Student: The target is a Nonomuraea protein from peptidase inhibitor family I36. Its site consists mainly of beta strands, with neighbouring loops.

The target sequence: MRLSTILRHAAIVGTAGLTLSIVGAGGASASASADKTLSGSCSSDPKGYSGSARYYYNSAGGDVFTKFTYTIGGRAGSKTDVAIDVYSDKNNAVDKWHGGWGTDSAKVGTKSTTVHIISPAKDKVYVKFWVRWDLPGLDPTCSFQTKRI

The starting minibinder, 85 residues long: QKVVRLKGTVELEVNGKKKRLSRPFEVEKGIVQDKVFFMQDDDDNDIEVRIRFSKDAKIESAKVKANGKDVDATVTAEKLEEEEQ

Co-folded model of the target and the binder:
Amino acid sequence: MRLSTILRHAAIVGTAGLTLSIVGAGGASASASADKTLSGSCSSDPKGYSGSARYYYNSAGGDVFTKFTYTIGGRAGSKTDVAIDVYSDKNNAVDKWHGGWGTDSAKVGTKSTTVHIISPAKDKVYVKFWVRWDLPGLDPTCSFQTKRI
Amino acid sequence: QKVVRLKGTVELEVNGKKKRLSRPFEVEKGIVQDKVFFMQDDDDNDIEVRIRFSKDAKIESAKVKANGKDVDATVTAEKLEEEEQ
């Protein structure tokens, strides 16, 4: 279970008796530590419905995103959506999507997830966060984009 | 070039349970492109989807992993309507 083994090291805190931090133990392609971050936040009505995120990446021939941490406030019904997407900002053109992460079962609180999303080093790159809370009747939303890197 | 908004759906079986996960995304029409996205289900399973899109923004092929293991899955993408539900 190749990906599971790497993800267990990266994503599973305390599971399988391994409490090790993510270390660069799995070869060059698997476990490079992030040395840079991006972040942002947004809020919606009613009060207390907020989203925030921090994105971890390395710059090595491109921007390689390796981990997203995000926090959801408020109340979350069982079909609450979160989407996090990496784009290149293209002047006078459609922004280019490089990939993303998401769930349709988001929970209130802080979660971390491991990714591997590569964007070109010369592009102006940003990360977009979006949340839709599943509530009776009204489904609040909020979104934000990071600064460009 | 034009962007097509899509709803991507992955149907698979993980640990004996059938799962259906969806999320929206955008792709360019007019080019062949390779994309990756990641999802997490309500049992905290990690799902990785690698997709090749045709010039018409249709899926040509997809490869799905669940918790790091290649799995059989149905991956579809449908164009979103102009109005949200």
């Amino acid at each position: 279970m190749r990906l599971s083994t790497i993800l267990r090291h990266a994503a599973i805190v305390g599971t399988a008796g391994l409490t090790l931090s993510i270390v660069g133990a799995g070869g060059a392609s698997a476990s490079a530590s992030a040395d840079k971050t991006l972040s942002g936040s947004c809020s919606s009505d009613p009060k207390g419905y907020s989203g925030s995120a921090r994105y971890y990446y390395n710059s090595a021939g491109g921007d390689v995103f390796t981990k997203f941490t995000y926090t959801i406030g408020g109340r979350a019904g069982s079909k609450t959506d979160v989407a996090i997407d990496v784009y290149s900002d293209k002047n006078n053109a459609v922004d280019k999507w490089h990939g993303g992460w998401g769930t349709d079962s988001a929970k209130v609180g802080t979660k971390s997830t491991t990714v591997h999303i590569i964007s070109p080093a010369k592009d102006k790159v940003y990360v977009k966060f979006w949340v839709r809370w599943d509530l009776p009747g009204l489904d609040p939303t909020c979104s934000f984009q990071t600064k460009r890197i | 070039q034009k962007v097509v908004r899509l709803k991507g759906t992955v149907e698979l079986e993980v640990n004996g349970k059938k799962k259906r996960l969806s999320r929206p995304f955008e792709v360019e029409k007019g080019i062949v492109q390779d994309k990756v996205f990641f999802m997490q289900d309500d049992d905290d399973n990690d799902i990785e989807v690698r997709i090749r899109f045709s010039k018409d923004a249709k899926i040509e092929s997809a490869k799905v992993k669940a918790n790091g293991k290649d799995v059989d899955a149905t991956v579809t993408a449908e164009k979103l309507e102009e109005e949200e539900q």

How are substitutions in the binder judged?

Tutor: Each effect comes from comparing modelled interfaces, so structures and outcomes alike are computed, not measured. Every candidate is made from the incumbent, the best design so far, and compared with it.

Student: The first candidate has F37L, F38I and D44V. Binder F37 rests on target W97, and binder D44 grazes target K107. Binder F38 forms backbone hydrogen bonds with target G100 and G102 and lies against target W101, V115, H116 and I117. What happens?

Tutor: The predicted effect is strongly negative, and no reliable binding pose emerges. Smaller aliphatic side chains may cover the target's tryptophans less well than rings do, though the substitutions cannot be judged separately.

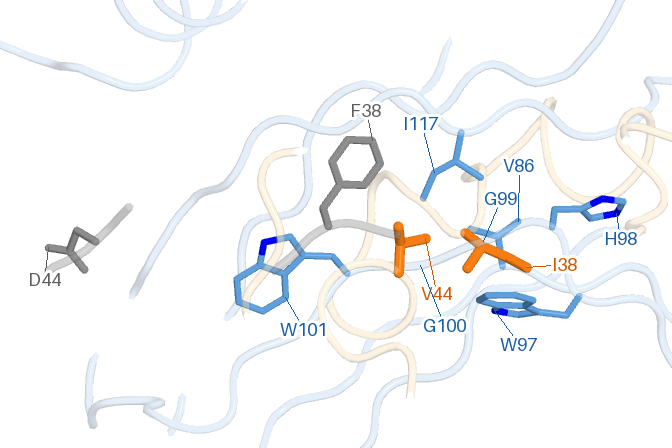
F38I and D44V are overlaid on the incumbent's pose near target W97, W101 and I117, with old side chains gray, new ones orange and target residues blue. The close-ups each come from a single predicted structure, whose polar contacts are dashed; a bond that most other predictions lack is treated as absent in the text.

Student: What about F25I with E26Q? Binder F25 lies against target W97, while binder E26 brushes target Y87 and W97.

Tutor: This pair has a large negative predicted effect, leaving the binder's placement uncertain. A ring and a negative charge disappear together, and either loss could matter.

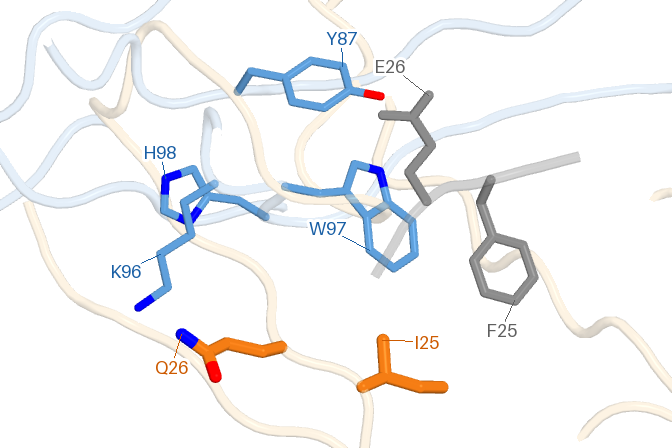
F25I and E26Q are superimposed on the incumbent's pose beside target Y87 and W97.

Student: Next come S22L and F37S. The backbone of binder S22 hydrogen-bonds to target D104, and binder F37 contacts target W97.

Tutor: The effect is predicted to be sharply negative, with no dependable complex. Serine probably cannot replace a phenyl ring against tryptophan, although S22L may contribute.

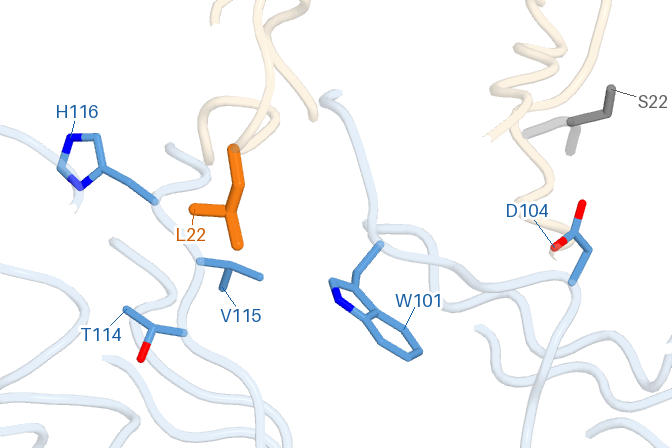
S22L is laid onto the incumbent's pose, with target W101, D104 and H116 drawn.

Student: And K35A with V36F? Binder K35 leans on target W97 and hydrogen-bonds to its backbone. Binder V36 pairs backbone to backbone with target G100.

Tutor: Strongly negative is the prediction, so the starting design remains the incumbent. No trustworthy pose explains it, but alanine lacks lysine's reach, and phenylalanine might crowd the paired strands.

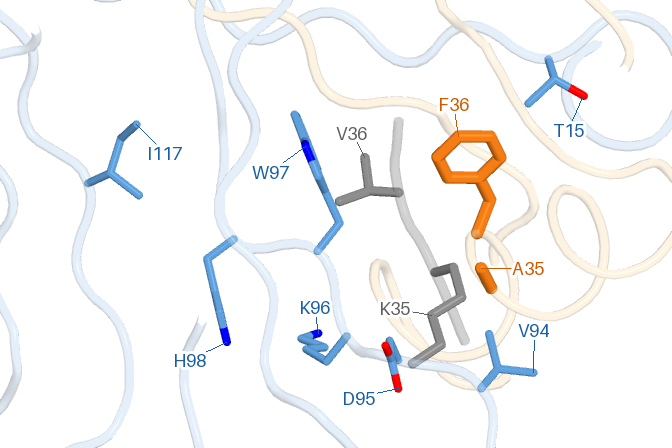
K35A and V36F are shown with target K96, W97 and H98.

Student: How do K7R, L21V and F38Y fare? Binder K7 has no consistent target contact, and binder L21 skims target D104. Binder F38 pairs with the target strand and sits against target W101 and V115 through I117.

Tutor: The predicted effect is positive, and all three enter the incumbent. Binder Y38 keeps the phenylalanine's contacts and adds a hydrogen bond to the backbone of target H116. Binder R7 forms a salt bridge with target D81, while binder V21 still only skims target D104.

The pose shifts, adding hydrogen bonds from binder S22 and Q40 to target D104 and K111, respectively, but bringing binder K35 near the like charge of target K96. Tyrosine plausibly suits this spot because it offers both a ring and a hydroxyl, but the credit may be shared.

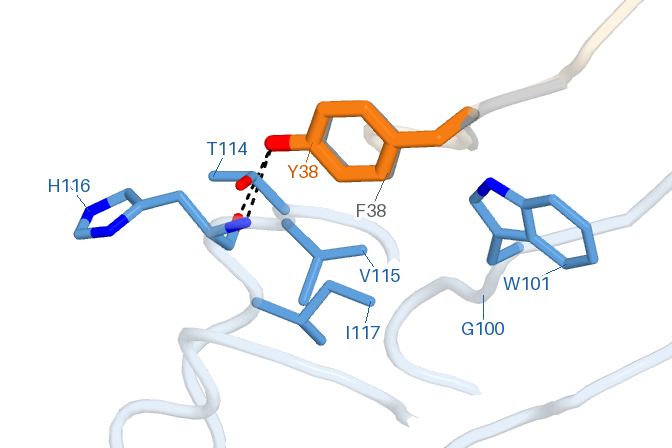
F38Y is shown among target W101, V115, H116 and I117.

Student: Then V36P and D42K? Binder V36 now only grazes target W97, G99 and G100, and the backbone of binder D42 hydrogen-bonds to target S105.

Tutor: Both are carried forward, as their predicted effect is positive. Binder P36 lightly touches target W97 through G100, and binder K42 brushes target S105 and K107. Binder E28 gains contact with target V94. Binder K35 loses its hydrogen bond to target W97 but also its closeness to target K96. Reduced repulsion may help, since the new side chains' own contacts explain little.

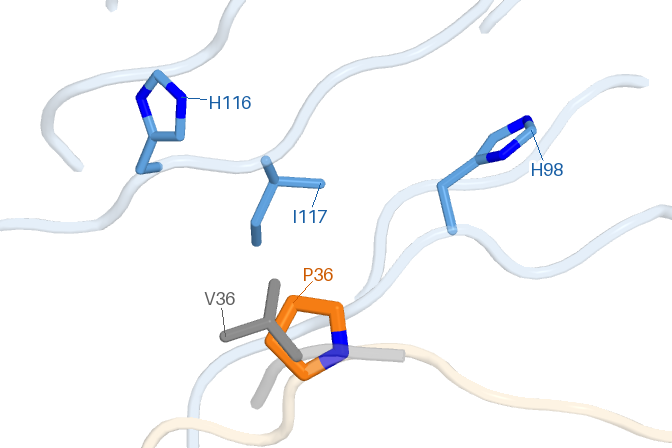
V36P is shown with target H98, H116 and I117.

Student: Consider Y38F and Q40N. Binder Y38 has its packing, its strand pairing and its bond to target H116. Binder Q40 rests on target W101, bonds through its backbone to target G102 and T103, and hydrogen-bonds to target K111.

Tutor: Though chemically modest, they have a large negative predicted effect and yield no credible pose. The starting design has a modelled interface with F38, so suspicion falls on the shorter asparagine, perhaps compounded by the lost hydroxyl.

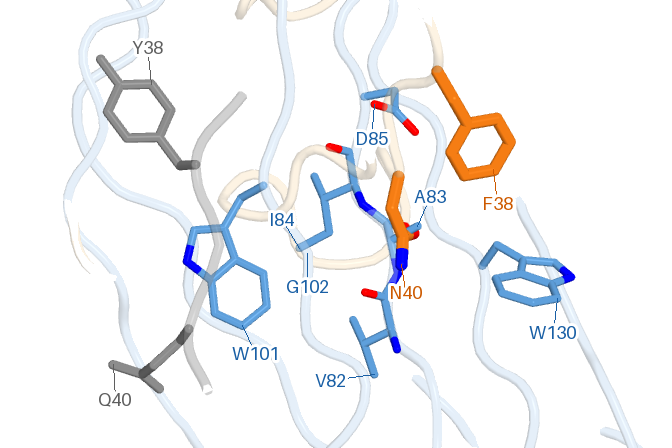
Y38F and Q40N are overlaid on the incumbent's pose with target D85, W101 and G102.

Student: What of E26I, Q40G and D41S? Binder E26 and D41 make glancing contact with target Y87 and S105, respectively, while binder Q40 engages target W101 through T103 and K111.

Tutor: The predicted effect is heavily negative, and the binder cannot be placed with confidence. Glycine removes side-chain packing and may loosen the strand, though it is not tested alone.

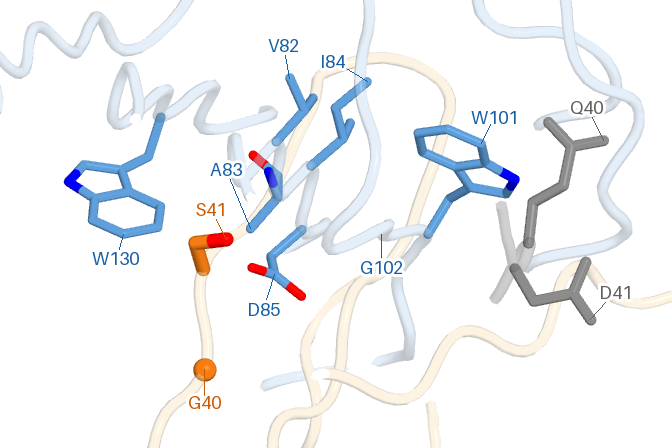
Q40G and D41S are set onto the incumbent's pose with target D85, W101 and G102.

Student: Another candidate combines F37L, Q40S and E83K. Binder F37 and Q40 lie on target W97 and W101, respectively, and binder E83 has no lasting target contact.

Tutor: It comes out strongly negative in prediction, without a settled pose. Shrinking the partners of both tryptophans at once is a plausible cause.

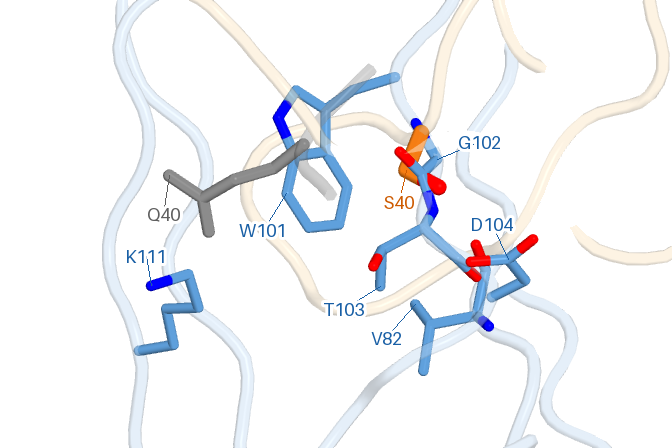
Q40S is superimposed on the incumbent's pose near target W101, G102, T103 and K111.

Student: And Q40M with K42L? Binder Q40 combines packing on target W101 with hydrogen bonds, whereas binder K42 just reaches target S105 and K107.

Tutor: A large negative effect is predicted, and the docking is unresolved. Methionine has roughly glutamine's length but lacks its amide, so size alone may not suffice. Leucine could also be unwelcome beside that polar target loop.

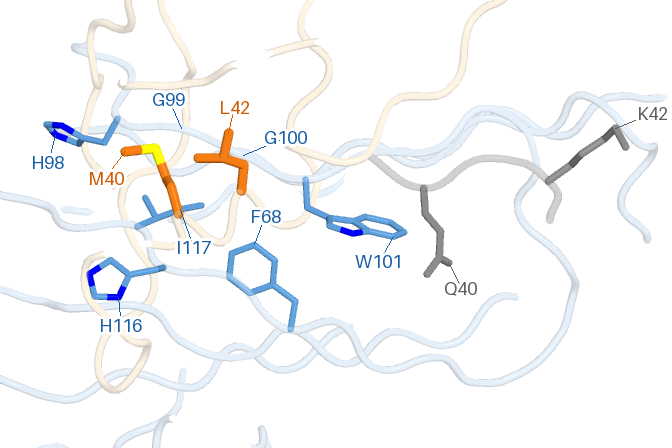
Q40M and K42L are laid onto the incumbent's pose, with target G100, W101 and H116 drawn.

Student: What about K35N, P36T and M39R? Binder K35 rests on target W97, binder P36 skims target W97 through G100, and binder M39 grazes target G102.

Tutor: Their predicted effect is steeply negative. There is no reliable complex to inspect, but losing lysine's long chain or proline's rigidity might unsettle this stretch.

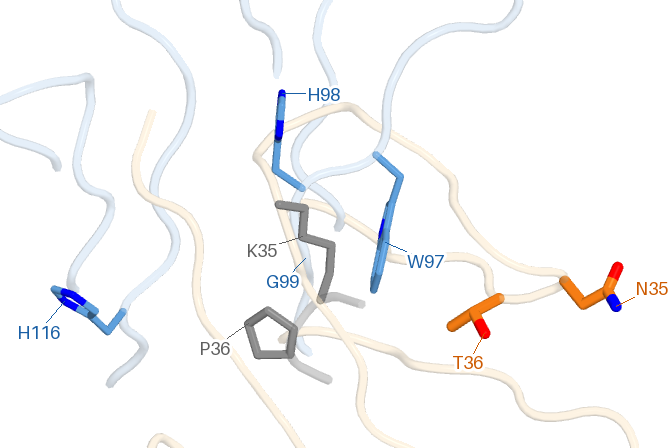
K35N and P36T are overlaid on the incumbent's pose beside target W97, H98 and G99.

Student: Suppose P36T comes with M39Q and D41Q instead. All three original residues touch the target only lightly: binder P36 around target G99, binder M39 at target G102, and binder D41 at target S105.

Tutor: The predicted effect is again very negative, with no convincing pose, and the incumbent stands. Both candidates replace binder P36 and M39, so either residue might support the strand's shape despite making little contact.

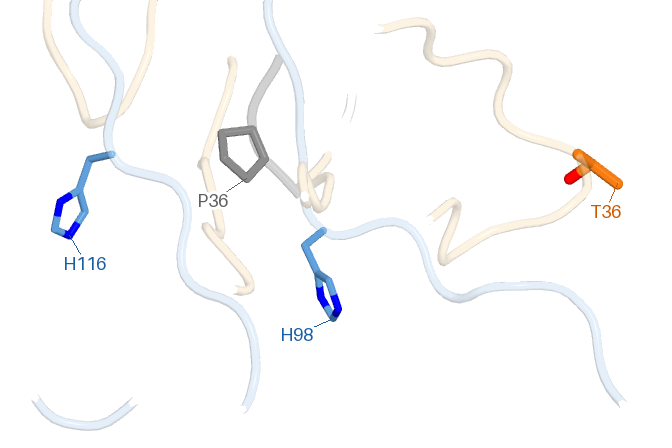
P36T is set onto the incumbent's pose near target H98 and H116.

Student: Next are F25V and V32P. In the incumbent, neither binder F25 nor V32 touches the target consistently.

Tutor: Here the predicted effect is positive, making this the new incumbent. The pose shifts, and binder V25 and E26 settle against target W97. Binder K35 regains its bond to that tryptophan's backbone, and binder P36 meets target G99. Binder R7 loses its salt bridge to target D81, and binder S22 its bonds to target D104.

A closer fit around target W97 may outweigh those losses. Binder P32 has no steady contact but could act through its loop's shape. Since the similar F25I fares poorly alongside E26Q, smaller is not automatically better here.

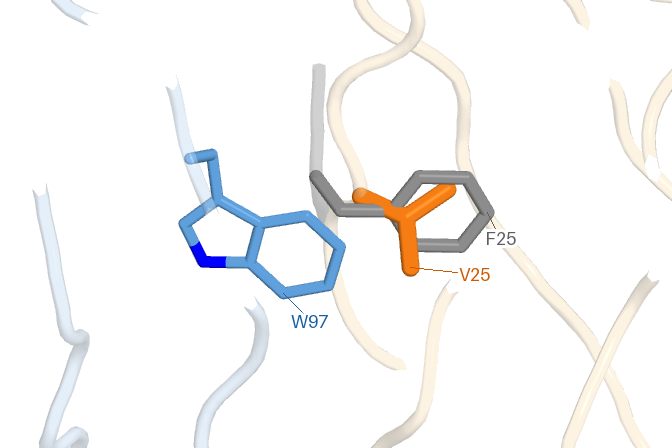
F25V is shown beside target W97, with the previous binder laid onto the new pose.

Student: How about Y38Q, Q40F and K42G? Binder Y38 lies against target W101, V115 and I117 and bonds to target G100, G102 and H116. The backbone of binder Q40 bonds to target G102 and T103, and binder K42 brushes target S105.

Tutor: The prediction is a large negative effect, with no well-defined pose. A ring at binder position 40 apparently cannot make up for removing the one at 38, at least alongside K42G.

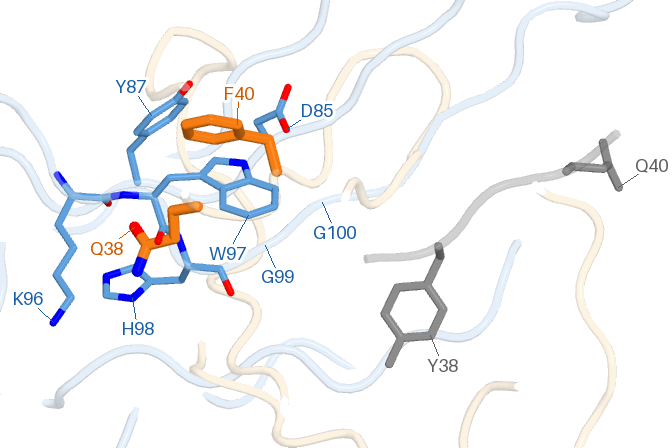
Y38Q and Q40F are superimposed on the incumbent's pose with target Y87, W97 and G100.

Student: And L12A, I31K and Q40G? Binder L12 and I31 lack regular target contacts, while binder Q40 has its backbone bonds to target G102 and T103.

Tutor: The predicted effect is strongly negative. The binder adopts a different pose, in which none of the three new residues holds a target contact. Glycine's flexibility may undermine strand pairing, and L12A could disturb the binder's own fold.

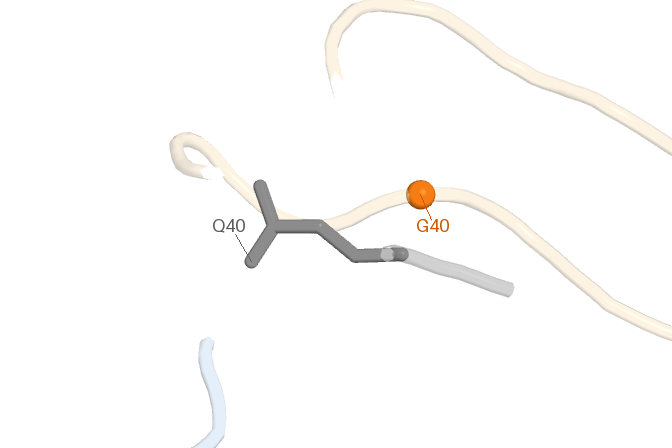
Q40G is shown with the incumbent laid onto the candidate's pose and no target residue near enough to draw.

Student: What if Q40G is paired with A77S? Binder Q40 bonds to target G102 and T103 as before, and binder A77 has no stable target contact.

Tutor: That too is negative by a wide predicted margin, and no pose is dependable. Glycine can still make backbone hydrogen bonds, but its recurrence in poor candidates suggests that this position needs a side chain to keep the strand in shape.

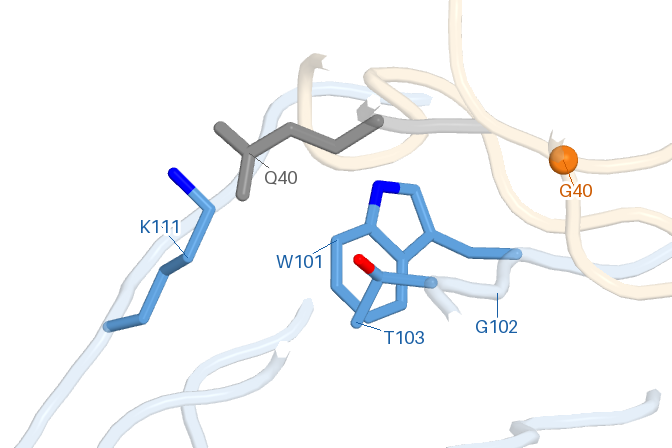
Q40G is overlaid on the incumbent's pose beside target W101, G102, T103 and K111.

Student: Which design is best overall?

Tutor: The incumbent carrying K7R, L21V, F25V, V32P, V36P, F38Y and D42K. Relative to the start, the predicted effect is strongly positive, and the interface is modelled with confidence.

Its sequence: QKVVRLRGTVELEVNGKKKRVSRPVEVEKGIPQDKPFYMQDKDDNDIEVRIRFSKDAKIESAKVKANGKDVDATVTAEKLEEEEQ

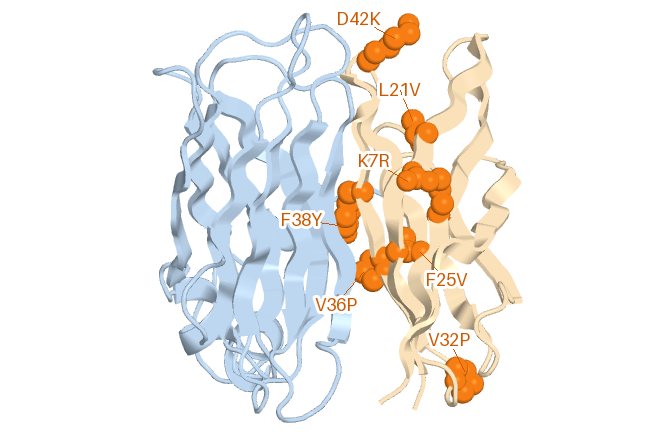
The whole final complex has the target in pale blue and the binder in pale orange, with side chains that differ from the start as orange spheres.

Student: So what does this target want from a binder?

Tutor: The predictions favor a binder strand that pairs with target G100 and G102 through binder positions 38 and 40. Position 38 suits an aromatic ring against target W101, V115 and I117, with tyrosine also reaching the backbone of target H116. Position 40 is best left as glutamine: every candidate replacing it fares far worse, though each carries other substitutions too.

They also favor surrounding target W97 with the binder's aromatic F37, compact V25 and longer E26 and K35, with rigid P36 against target G99. Around this core, binder R23 and D44 form salt bridges with target D85 and K107, respectively. Binder E26 hydrogen-bonds to target Y87, and binder R50 to the backbone of target H116.

The changes to avoid, as far as combined substitutions can show, are removing the rings at binder positions 37 and 38, shortening K35 or Q40, neutralizing E26, and replacing P36 and M39 together with polar residues.